The target is an EthD family reductase from a Gammaproteobacteria bacterium.

Target sequence: MLKVLVLVHRRPGLTHEEFTRGYRDEVGPAVAQNVPGVIRYAQNHHPQQRDGSDAPWDGVGELWLADLAAWQRVQEFAASPAGQAVVDLEAKYIDRSRMTILVCDEVVMKDDGAEMPRPPQPLPADSGGAGGTASGA

Starting nanobody, numbered sequentially along its chain: QVQLAESGGGLVQPGGSLRLSCSASGGNLSVFDVGWYRQAPGKQRELVASISAYDGGKTNYADSVKGRFTISRDNVEKRVYLEMNNLKPEDTAVYYCNAKVGSKEYWGQGTQVTVSS

Predicted starting complex, target first:
């Protein structure tokens, strides 16, 4: 199982709060819904509002992928016309010039078998009651 | 279809300067690892400079151009530049933009740089 960590910094001129909301509520769903080959996606946020703008990151994305070929397809998606909307949305909140990507083999040292909480998945746009019940999650 | 286009080549006197530009159609150059290569007649194509898409845009330079050439990326214009200062006759070559993403690699058609008195 390949793990990709994406360390991001907020775009200059944004407050931390504006970045956090945009990254969580707009970028997160867009990546989850559109990027191919991602088995699991999670975002890591600072646990509290921070006044210090010197933090070494403003957010950390985690992608679980089957292998290196899957990661290459993610990169090719980002470069393609199909990925343009996601890349542009990222650029609205993220300073891409400061983005750091770490491609890792994950070695799990302890796992007590507990299931980790996950946010509800957004409903697909195609049929399943695009109505408001999924948005309540 | 990603296609790369170079511009900014030409004839310049020794000690002069040129700025090469690379752009892409059919793709967003800001997510590519980009390099400038050059090939003089009778020589192998060689890496001149490169800039990473990530990790703060790490750069690398051939020893022969360090201190004279600068590679940079403009994410607003979606272009990669090569600033060439203090040009020497031995810098005369066709300069190629190279862009890599995932398993894909693309080359431009090249632009001629000629340094002659």
């Amino acid at each position: 199982m390949l793990k990709v960590l994406v360390l991001v910094h907020r775009r200059p001129g944004l407050t931390h709060e504006e970045f956090t909301r945009g990254y969580r509520d707009e970028v997160g769903p867009a990546v989850a819904q559109n990027v191919p080959g991602v088995i699991r996606y999670a975002q890591n946020h600072h646990p509290q509002q921070r006044d210090g703008s010197d933090a070494p990151w403003d957010g950390v994305g985690e992608l679980w992928l089957a292998d290196l070929a899957a990661w290459q397809r993610v990169q090719e998606f980002a470069a393609s016309p199909a990925g343009q909307a996601v890349v542009d949305l990222e650029a609205k909140y993220i300073d891409r010039s400061r983005m750091t990507i770490l491609v890792c083999d994950e070695v799990v040292m302890k796992d007590d078998g507990a299931e980790m909480p996950r946010p509800p998945q957004p409903l697909p746009a195609d049929s399943g009651g695009a109505g408001g019940t999924a948005s309540g999650a | 279809q990603v296609q790369l286009a170079e511009s900014g080549g030409g004839l310049v006197q020794p000690g002069g300067s040129l700025r090469l530009s690379c752009s892409a159609s059919g793709g967003n150059l800001s997510v590519f690892d980009v390099g400038w290569y050059r090939q003089a007649p009778g020589k192998q194509r060689e890496l001149v400079a490169s800039i990473s898409a990530y990790d703060g845009g790490k750069t690398n330079y051939a020893d022969s151009v360090k201190g004279r050439f600068t590679i940079s990326r403009d994410n607003v214009e979606k272009r990669v530049y090569l600033e060439m200062n203090n040009l020497k006759p031995e810098d005369t070559a066709v300069y190629y933009c190279n862009a890599k993403v995932g398993s894909k690699e693309y080359w431009g058609q090249g632009t001629q740089v000629t340094v002659s008195s």

All structures and outcomes here are computed rather than measured, with each effect inferred by comparing predicted interfaces.

## Mutant 1: G102R+S103H

In the nanobody's CDR3 loop, G102 grazes target Q72, Q75 and E76, while S103 hydrogen-bonds to E76 through both backbone and side chain. What happens with arginine and histidine in their places?

Result: The mutant ranks far lower than the starting design, which remains the current lead. No reliable binding pose emerges. The larger side chains may crowd the target helix, but neither can be blamed individually.

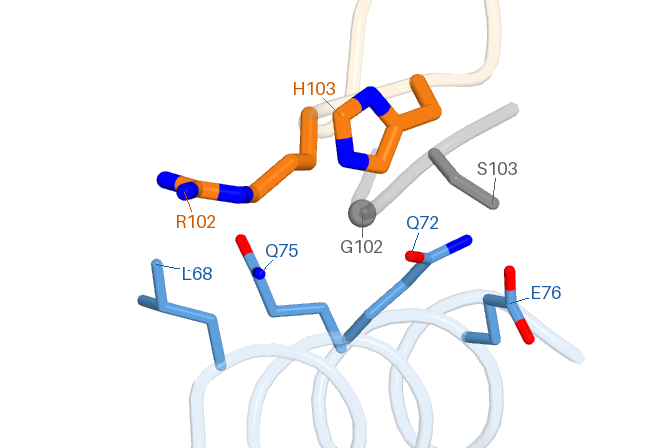
G102R+S103H beside target Q72, Q75 and E76, with old side chains in gray, new ones in orange and target residues in blue. Here and below, any dashes link polar atoms that lie close in one sampled model; the text goes by what most predictions agree on, which may be fewer bonds.

## Mutant 2: D55L+G102N

D55 in CDR2 shares a backbone hydrogen bond with target M99, and G102 lies lightly against the target helix. How do leucine and asparagine compare?

Result: They rank lower. N102 packs against and hydrogen-bonds to target Q72 and Q75, but binder S103 and K104 lose their hold on target E76. The backbone bond to M99 shifts from binder position 55 to G56. The new contacts apparently do not make up for the old.

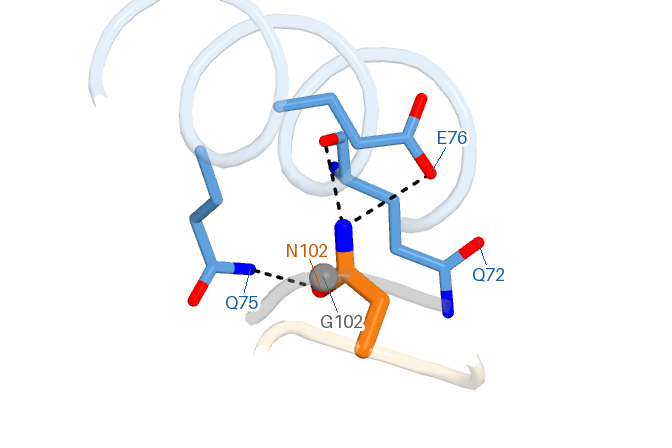
G102N with target Q72, Q75 and E76.

## Mutant 3: G26I+G102L

G26 in CDR1 only brushes target A79 and P81, much as G102 brushes Q72, Q75 and E76. What if both glycines gain hydrophobic side chains?

Result: This pair ranks lower than the current lead. I26 makes little contact. L102 packs against target Q72 and Q75, and binder V31 reaches target A78, but S103 again loses its hydrogen bonds to E76. A side chain at 102 may push its neighbor out of position.

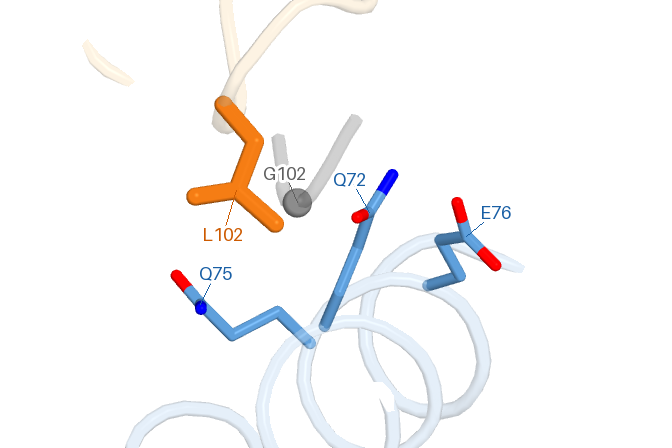
G102L next to target Q72, Q75 and E76.

## Mutant 4: Y54F+S103H

Binder Y54 rests against target I101, and S103 hydrogen-bonds to target E76. What comes of two mutations that each remove a hydroxyl group?

Result: The design ranks lower. F54 keeps I101 and adds target M99, while H103 retains only the backbone bond to E76. Serine's hydroxyl is a good donor for a carboxylate, so its loss is a plausible cause, though it is not tested alone.

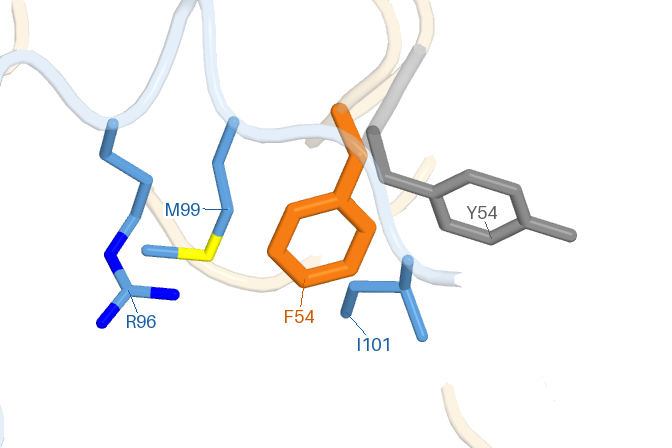
Y54F among target R96, M99 and I101.

## Mutant 5: V101K+K104N

In CDR3, V101 sits against target Q75 and A79, and K104 lies along target E76. How does the loop respond to lysine at 101 and asparagine at 104?

Result: It ranks far lower, with no dependable placement on the target. A long, charged side chain may fit poorly in valine's spot, and the positive charge at 104 that could complement E76 is also gone.

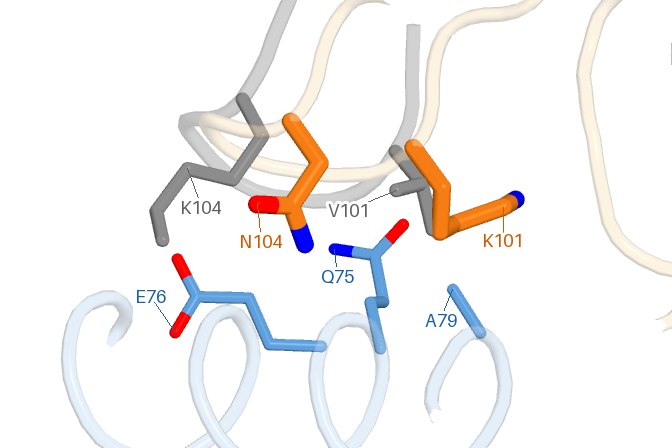
V101K+K104N with target Q75, E76 and A79.

## Mutant 6: D55H+V101H

Binder D55 bonds to the backbone of target M99, and V101 contacts target Q75 and A79. What does histidine do at both sites?

Result: The mutant ranks far lower. The predicted complex is too uncertain to read contacts from. Both CDR2 and CDR3 are altered at a point of contact, so either could be responsible.

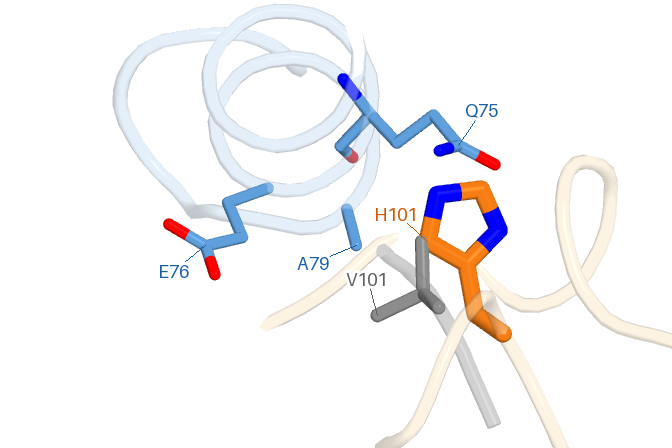
V101H beside target Q75, E76 and A79.

## Mutant 7: G56H+V101H

Binder G56 makes only glancing contact with target S97 and M99. What if histidine goes there, again paired with histidine in place of the helix-facing V101?

Result: Once more the design ranks far lower and lacks a convincing pose. D55 is intact this time, which points suspicion at the shared V101H, whose polar ring may not fit where valine does.

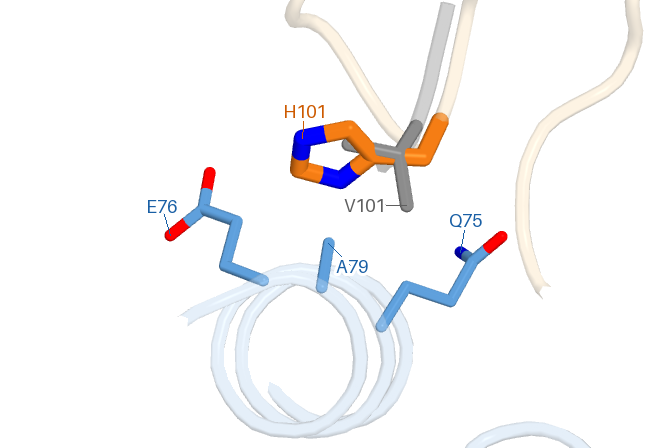
V101H and the nearby target residues Q75, E76 and A79.

## Mutant 8: G27A+G56K

Binder G27 skims target A79, and G56 skims target S97 and M99. How do alanine and lysine fare in place of these glycines?

Result: The mutant ranks higher and becomes the current lead. K56 forms a backbone-to-backbone hydrogen bond with target S97, while A27 remains at the fringe. That bond does not use lysine's charge, so the benefit may come from replacing flexible glycine and steadying the loop. A27 could contribute in the same way.

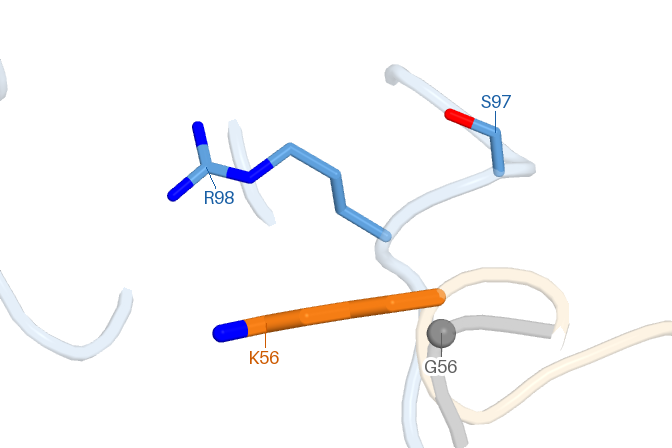
G56K with target S97 and R98.

## Mutant 9: G57T+V101W

Binder G57 has a faint contact with target S97, while V101 nestles against target Q75 and A79. What follows from enlarging both?

Result: The pair ranks far lower than the current lead, and no trustworthy pose is found. Tryptophan is hydrophobic like valine but much bigger, suggesting that size matters at 101, although T57 may share the blame.

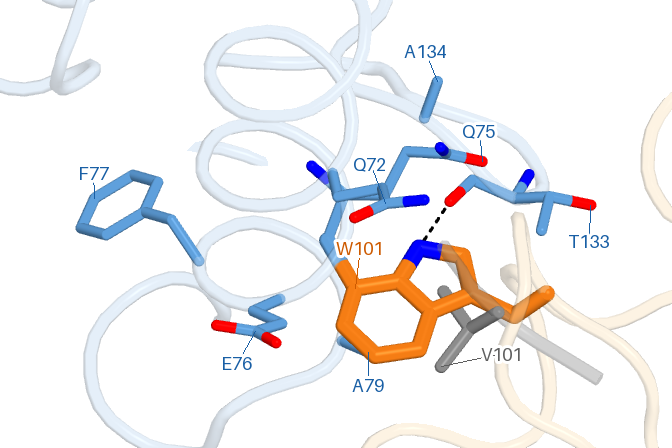
V101W amid target residues including Q72, Q75, E76, F77 and A79.

## Mutant 10: G26I+F32M

In CDR1, G26 just reaches target P81, and the F32 ring leans on target A79. What is the effect of isoleucine and methionine here?

Result: This design ranks higher, and both mutations join the current lead. M32 keeps the A79 contact, while I26 hardly engages. New packing appears between binder N28 and target A79, V31 and A78, and V101 and E76. Flexible methionine may let the loops settle closer than a rigid ring allows, but this pairing cannot separate the two mutations.

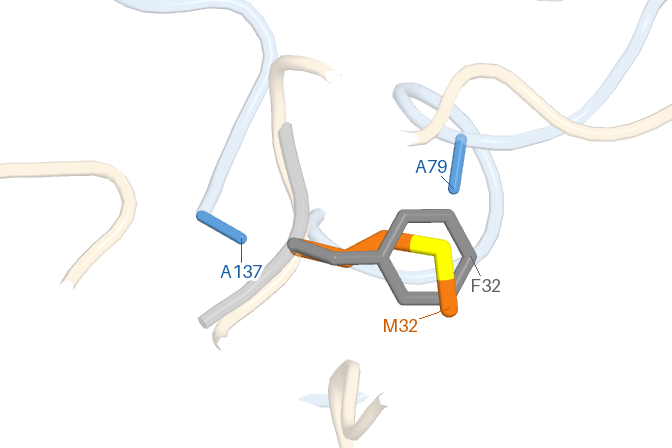
F32M near target A79 and A137.

## Mutant 11: Y54E+V101Q

Binder Y54 now contacts target M99, I101 and A137 and hydrogen-bonds to the G136 backbone. Binder V101 touches target Q75, E76 and A79. How do glutamate and glutamine do in these roles?

Result: They rank far lower, leaving the binding pose unresolved. Both mutations put strongly polar groups where largely nonpolar side chains were packed, which probably suits neither patch.

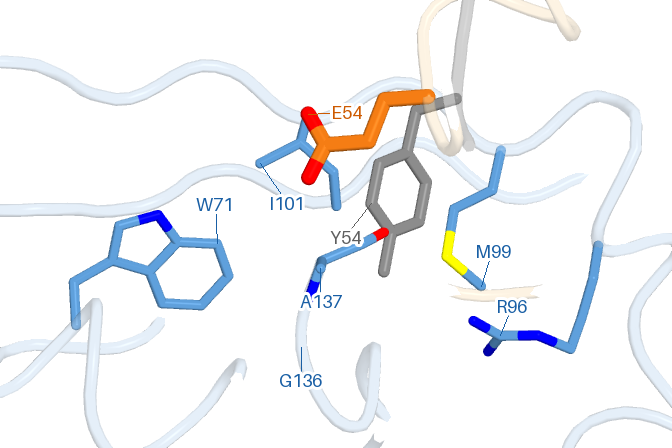
Y54E laid onto the earlier design's pose, with target W71, R96, M99, I101, G136 and A137.

## Mutant 12: G102N+S103K

Binder G102 passes close to target Q72, Q75 and E76, and S103 hydrogen-bonds to E76. What happens when asparagine and lysine face that acidic residue?

Result: The mutant ranks lower. N102 hydrogen-bonds to E76 and the Q72 backbone, but K103 finds no stable partner despite its opposite charge. Binder V31 gains target R96, while D55 loses its bond to target M99. Serine's short reach seems to suit this site better than added charge.

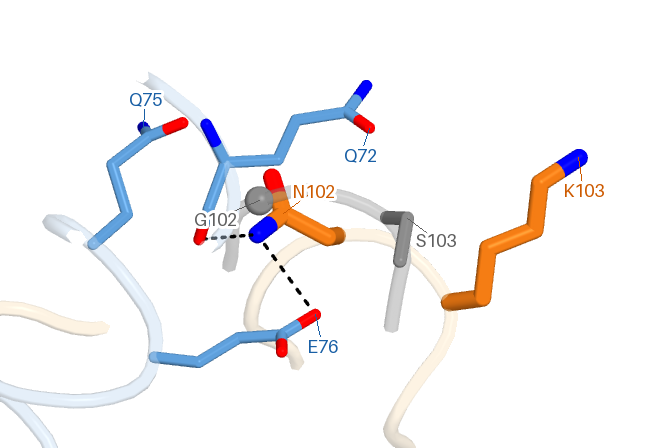
G102N+S103K beside target Q72, Q75 and E76.

## Mutant 13: A53Y+Y54M

Binder A53 scarcely meets target R96, whereas Y54 covers target M99, I101 and A137. What if the tyrosine moves back one position and methionine takes its place?

Result: The ranking is about level, so the current lead stays. Y53 adds little, but M54 packs against I101 and bonds to its backbone. The M99 backbone bond passes from binder D55 to K56. Framework K78 gains a hydrogen bond to target Q84, and binder V101 loses target E76. Gains and losses appear to cancel.

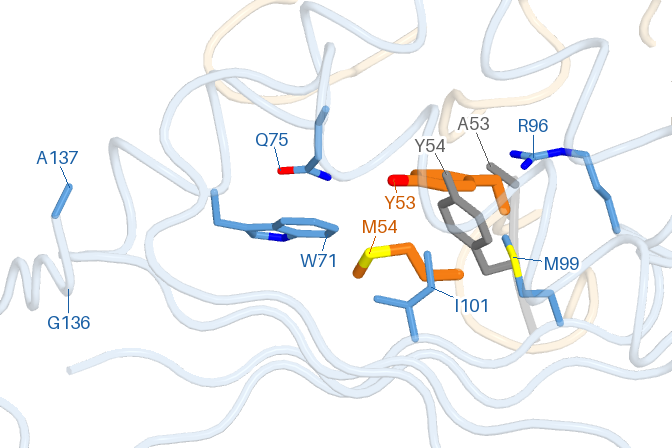
A53Y+Y54M with target residues including R96, M99 and I101.

## Mutant 14: D55A+K104W

Binder D55 pairs with the backbone of target M99, and K104 rests on target E76. How does shrinking one and enlarging the other play out?

Result: The design ranks far lower. W104 still touches E76, but A55 has no lasting contact. Binder Y54 also loses M99, and V101 loses E76. Aspartate may help shape CDR2 for backbone pairing, though losing lysine's charge could matter too.

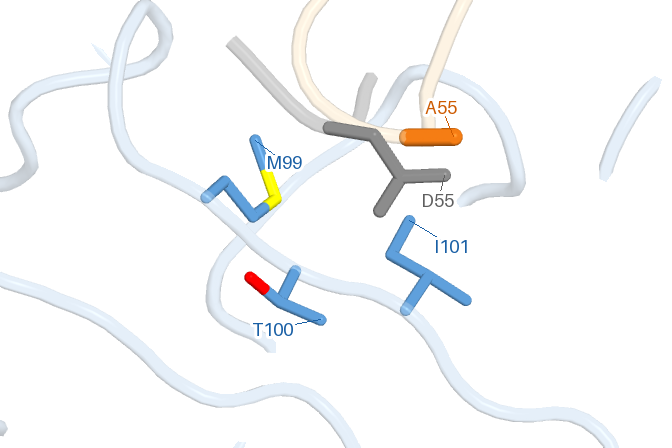
D55A alongside target M99, T100 and I101.

## Mutant 15: D55E+K56E

Binder D55 and K56 bond to the backbones of target M99 and S97, with K56 close to the likewise positive target R98. What does glutamate at both positions change?

Result: The rank is essentially unchanged, and neither mutation is kept. Both backbone bonds survive, and E56 packs against R98. Removing the charge repulsion might be expected to help, and the contacts do not explain why no gain appears.

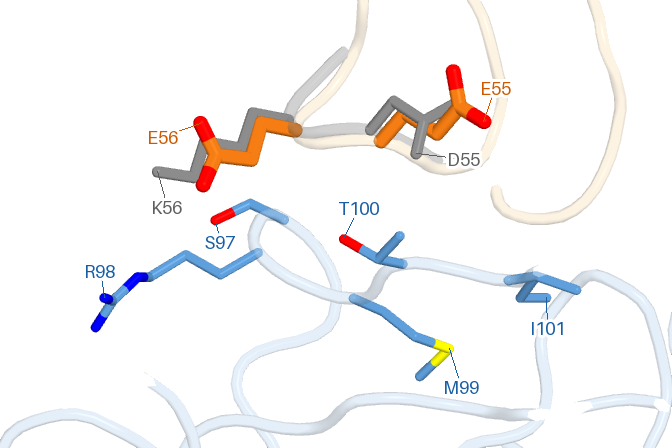
D55E+K56E with target S97, R98, M99, T100 and I101.

## Mutant 16: N28H+K104M

Binder N28 packs against target A79 and shares a backbone hydrogen bond with it, while K104 contacts target E76. Where do histidine and methionine leave the design?

Result: It ranks far lower despite several new contacts. H28 keeps the backbone bond, touches target Q84 and V87, and hydrogen-bonds to D88. Binder I26 reaches target P81 and Q84, and M104 stays on E76. However, binder D55 loses its M99 bond and V101 loses E76. CDR1 may be pulling the other loops out of place, or lysine's charge may again be missed.

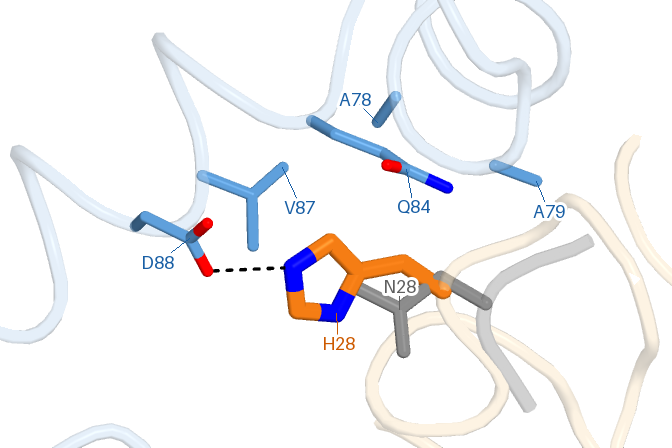
N28H among target A78, A79, Q84, V87 and D88.

## Mutant 17: I26G+K56N

Binder I26 only grazes target A79 and P81, and K56 bonds to the target S97 backbone near R98. What comes of restoring glycine at 26 and placing asparagine at 56?

Result: The mutant ranks higher and takes over as the current lead. N56 preserves the S97 bond and packs against R98, while G26 stays peripheral, so isoleucine appears dispensable. Relief of charge repulsion may help, but K56E also removed it without a net gain. Asparagine's compact shape or the restored glycine may therefore matter too.

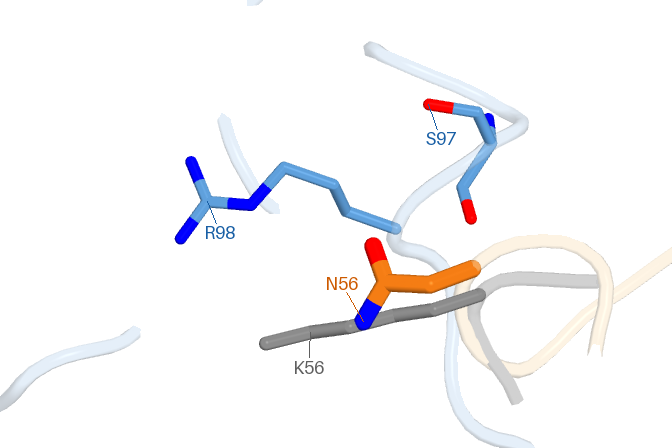
K56N next to target S97 and R98.

## Mutant 18: V31L+D55M

Binder V31 fits against target A78, A79 and V87. D55 now hydrogen-bonds to target T100 as well as the M99 backbone. How do leucine and methionine compare?

Result: They rank lower, and the current lead stands. L31 keeps valine's partners, but M55 trades its hydrogen bonds for packing on T100. Binder N28, Y54 and N56 lose contacts with target Q84, M99 and R98, respectively. A loosened CDR2 is a likely cause, though the larger leucine may also shift the fit.

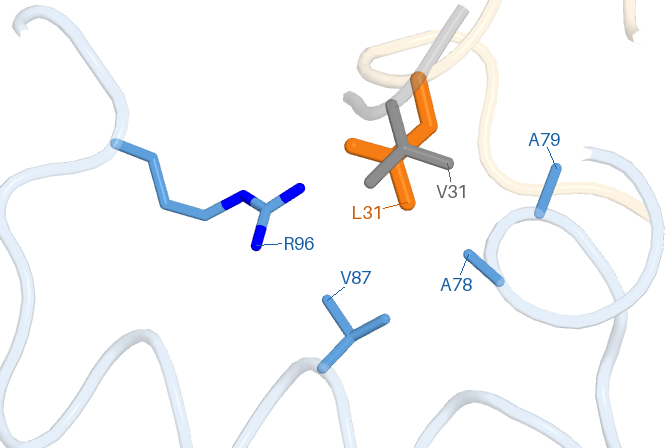
V31L with target A78, A79, V87 and R96.

## What this target wants

The best design is mutant 17, which carries G27A+F32M+G56N relative to the starting nanobody. It ranks far higher than the start and has a confidently predicted interface.

Final sequence: QVQLAESGGGLVQPGGSLRLSCSASGANLSVMDVGWYRQAPGKQRELVASISAYDNGKTNYADSVKGRFTISRDNVEKRVYLEMNNLKPEDTAVYYCNAKVGSKEYWGQGTQVTVSS

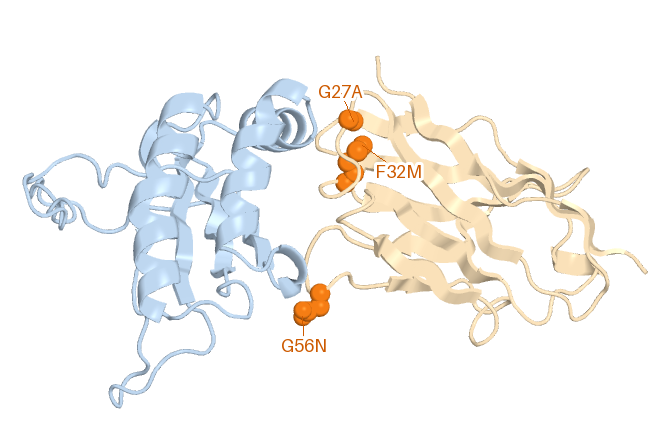
The whole final complex, with the target in pale blue, the binder in pale orange and side chains that differ from the start as orange spheres.

The predictions favor a binder that holds two neighboring surfaces at once. On the target's helical face around Q75, E76 and A79, they favor compact CDR3 residues: valine at 101, glycine at 102 and serine at 103 to hydrogen-bond with E76, followed by lysine at 104. CDR1 completes this side, with N28 bonding to target A79 and Q84, and the hydrophobic V31 and M32 gathered around A79.

Along target S97 to I101, the predictions favor backbone pairing with CDR2. Binder position 54 suits a sizeable, largely nonpolar side chain, and 55 does best when acidic. Position 56 does best in a design with neutral asparagine beside target R98.

The clearest thing to avoid is a larger or more polar residue at binder 101, since every such mutant lacks a reliable pose. Designs that add a side chain at 102, replace S103 or K104, or remove the acid at 55 also rank lower. Because the mutations come in pairs, these preferences are inferences, but they share a pattern: extra contacts do not lift the ranking when they cost the hydrogen bonds to target E76 or M99.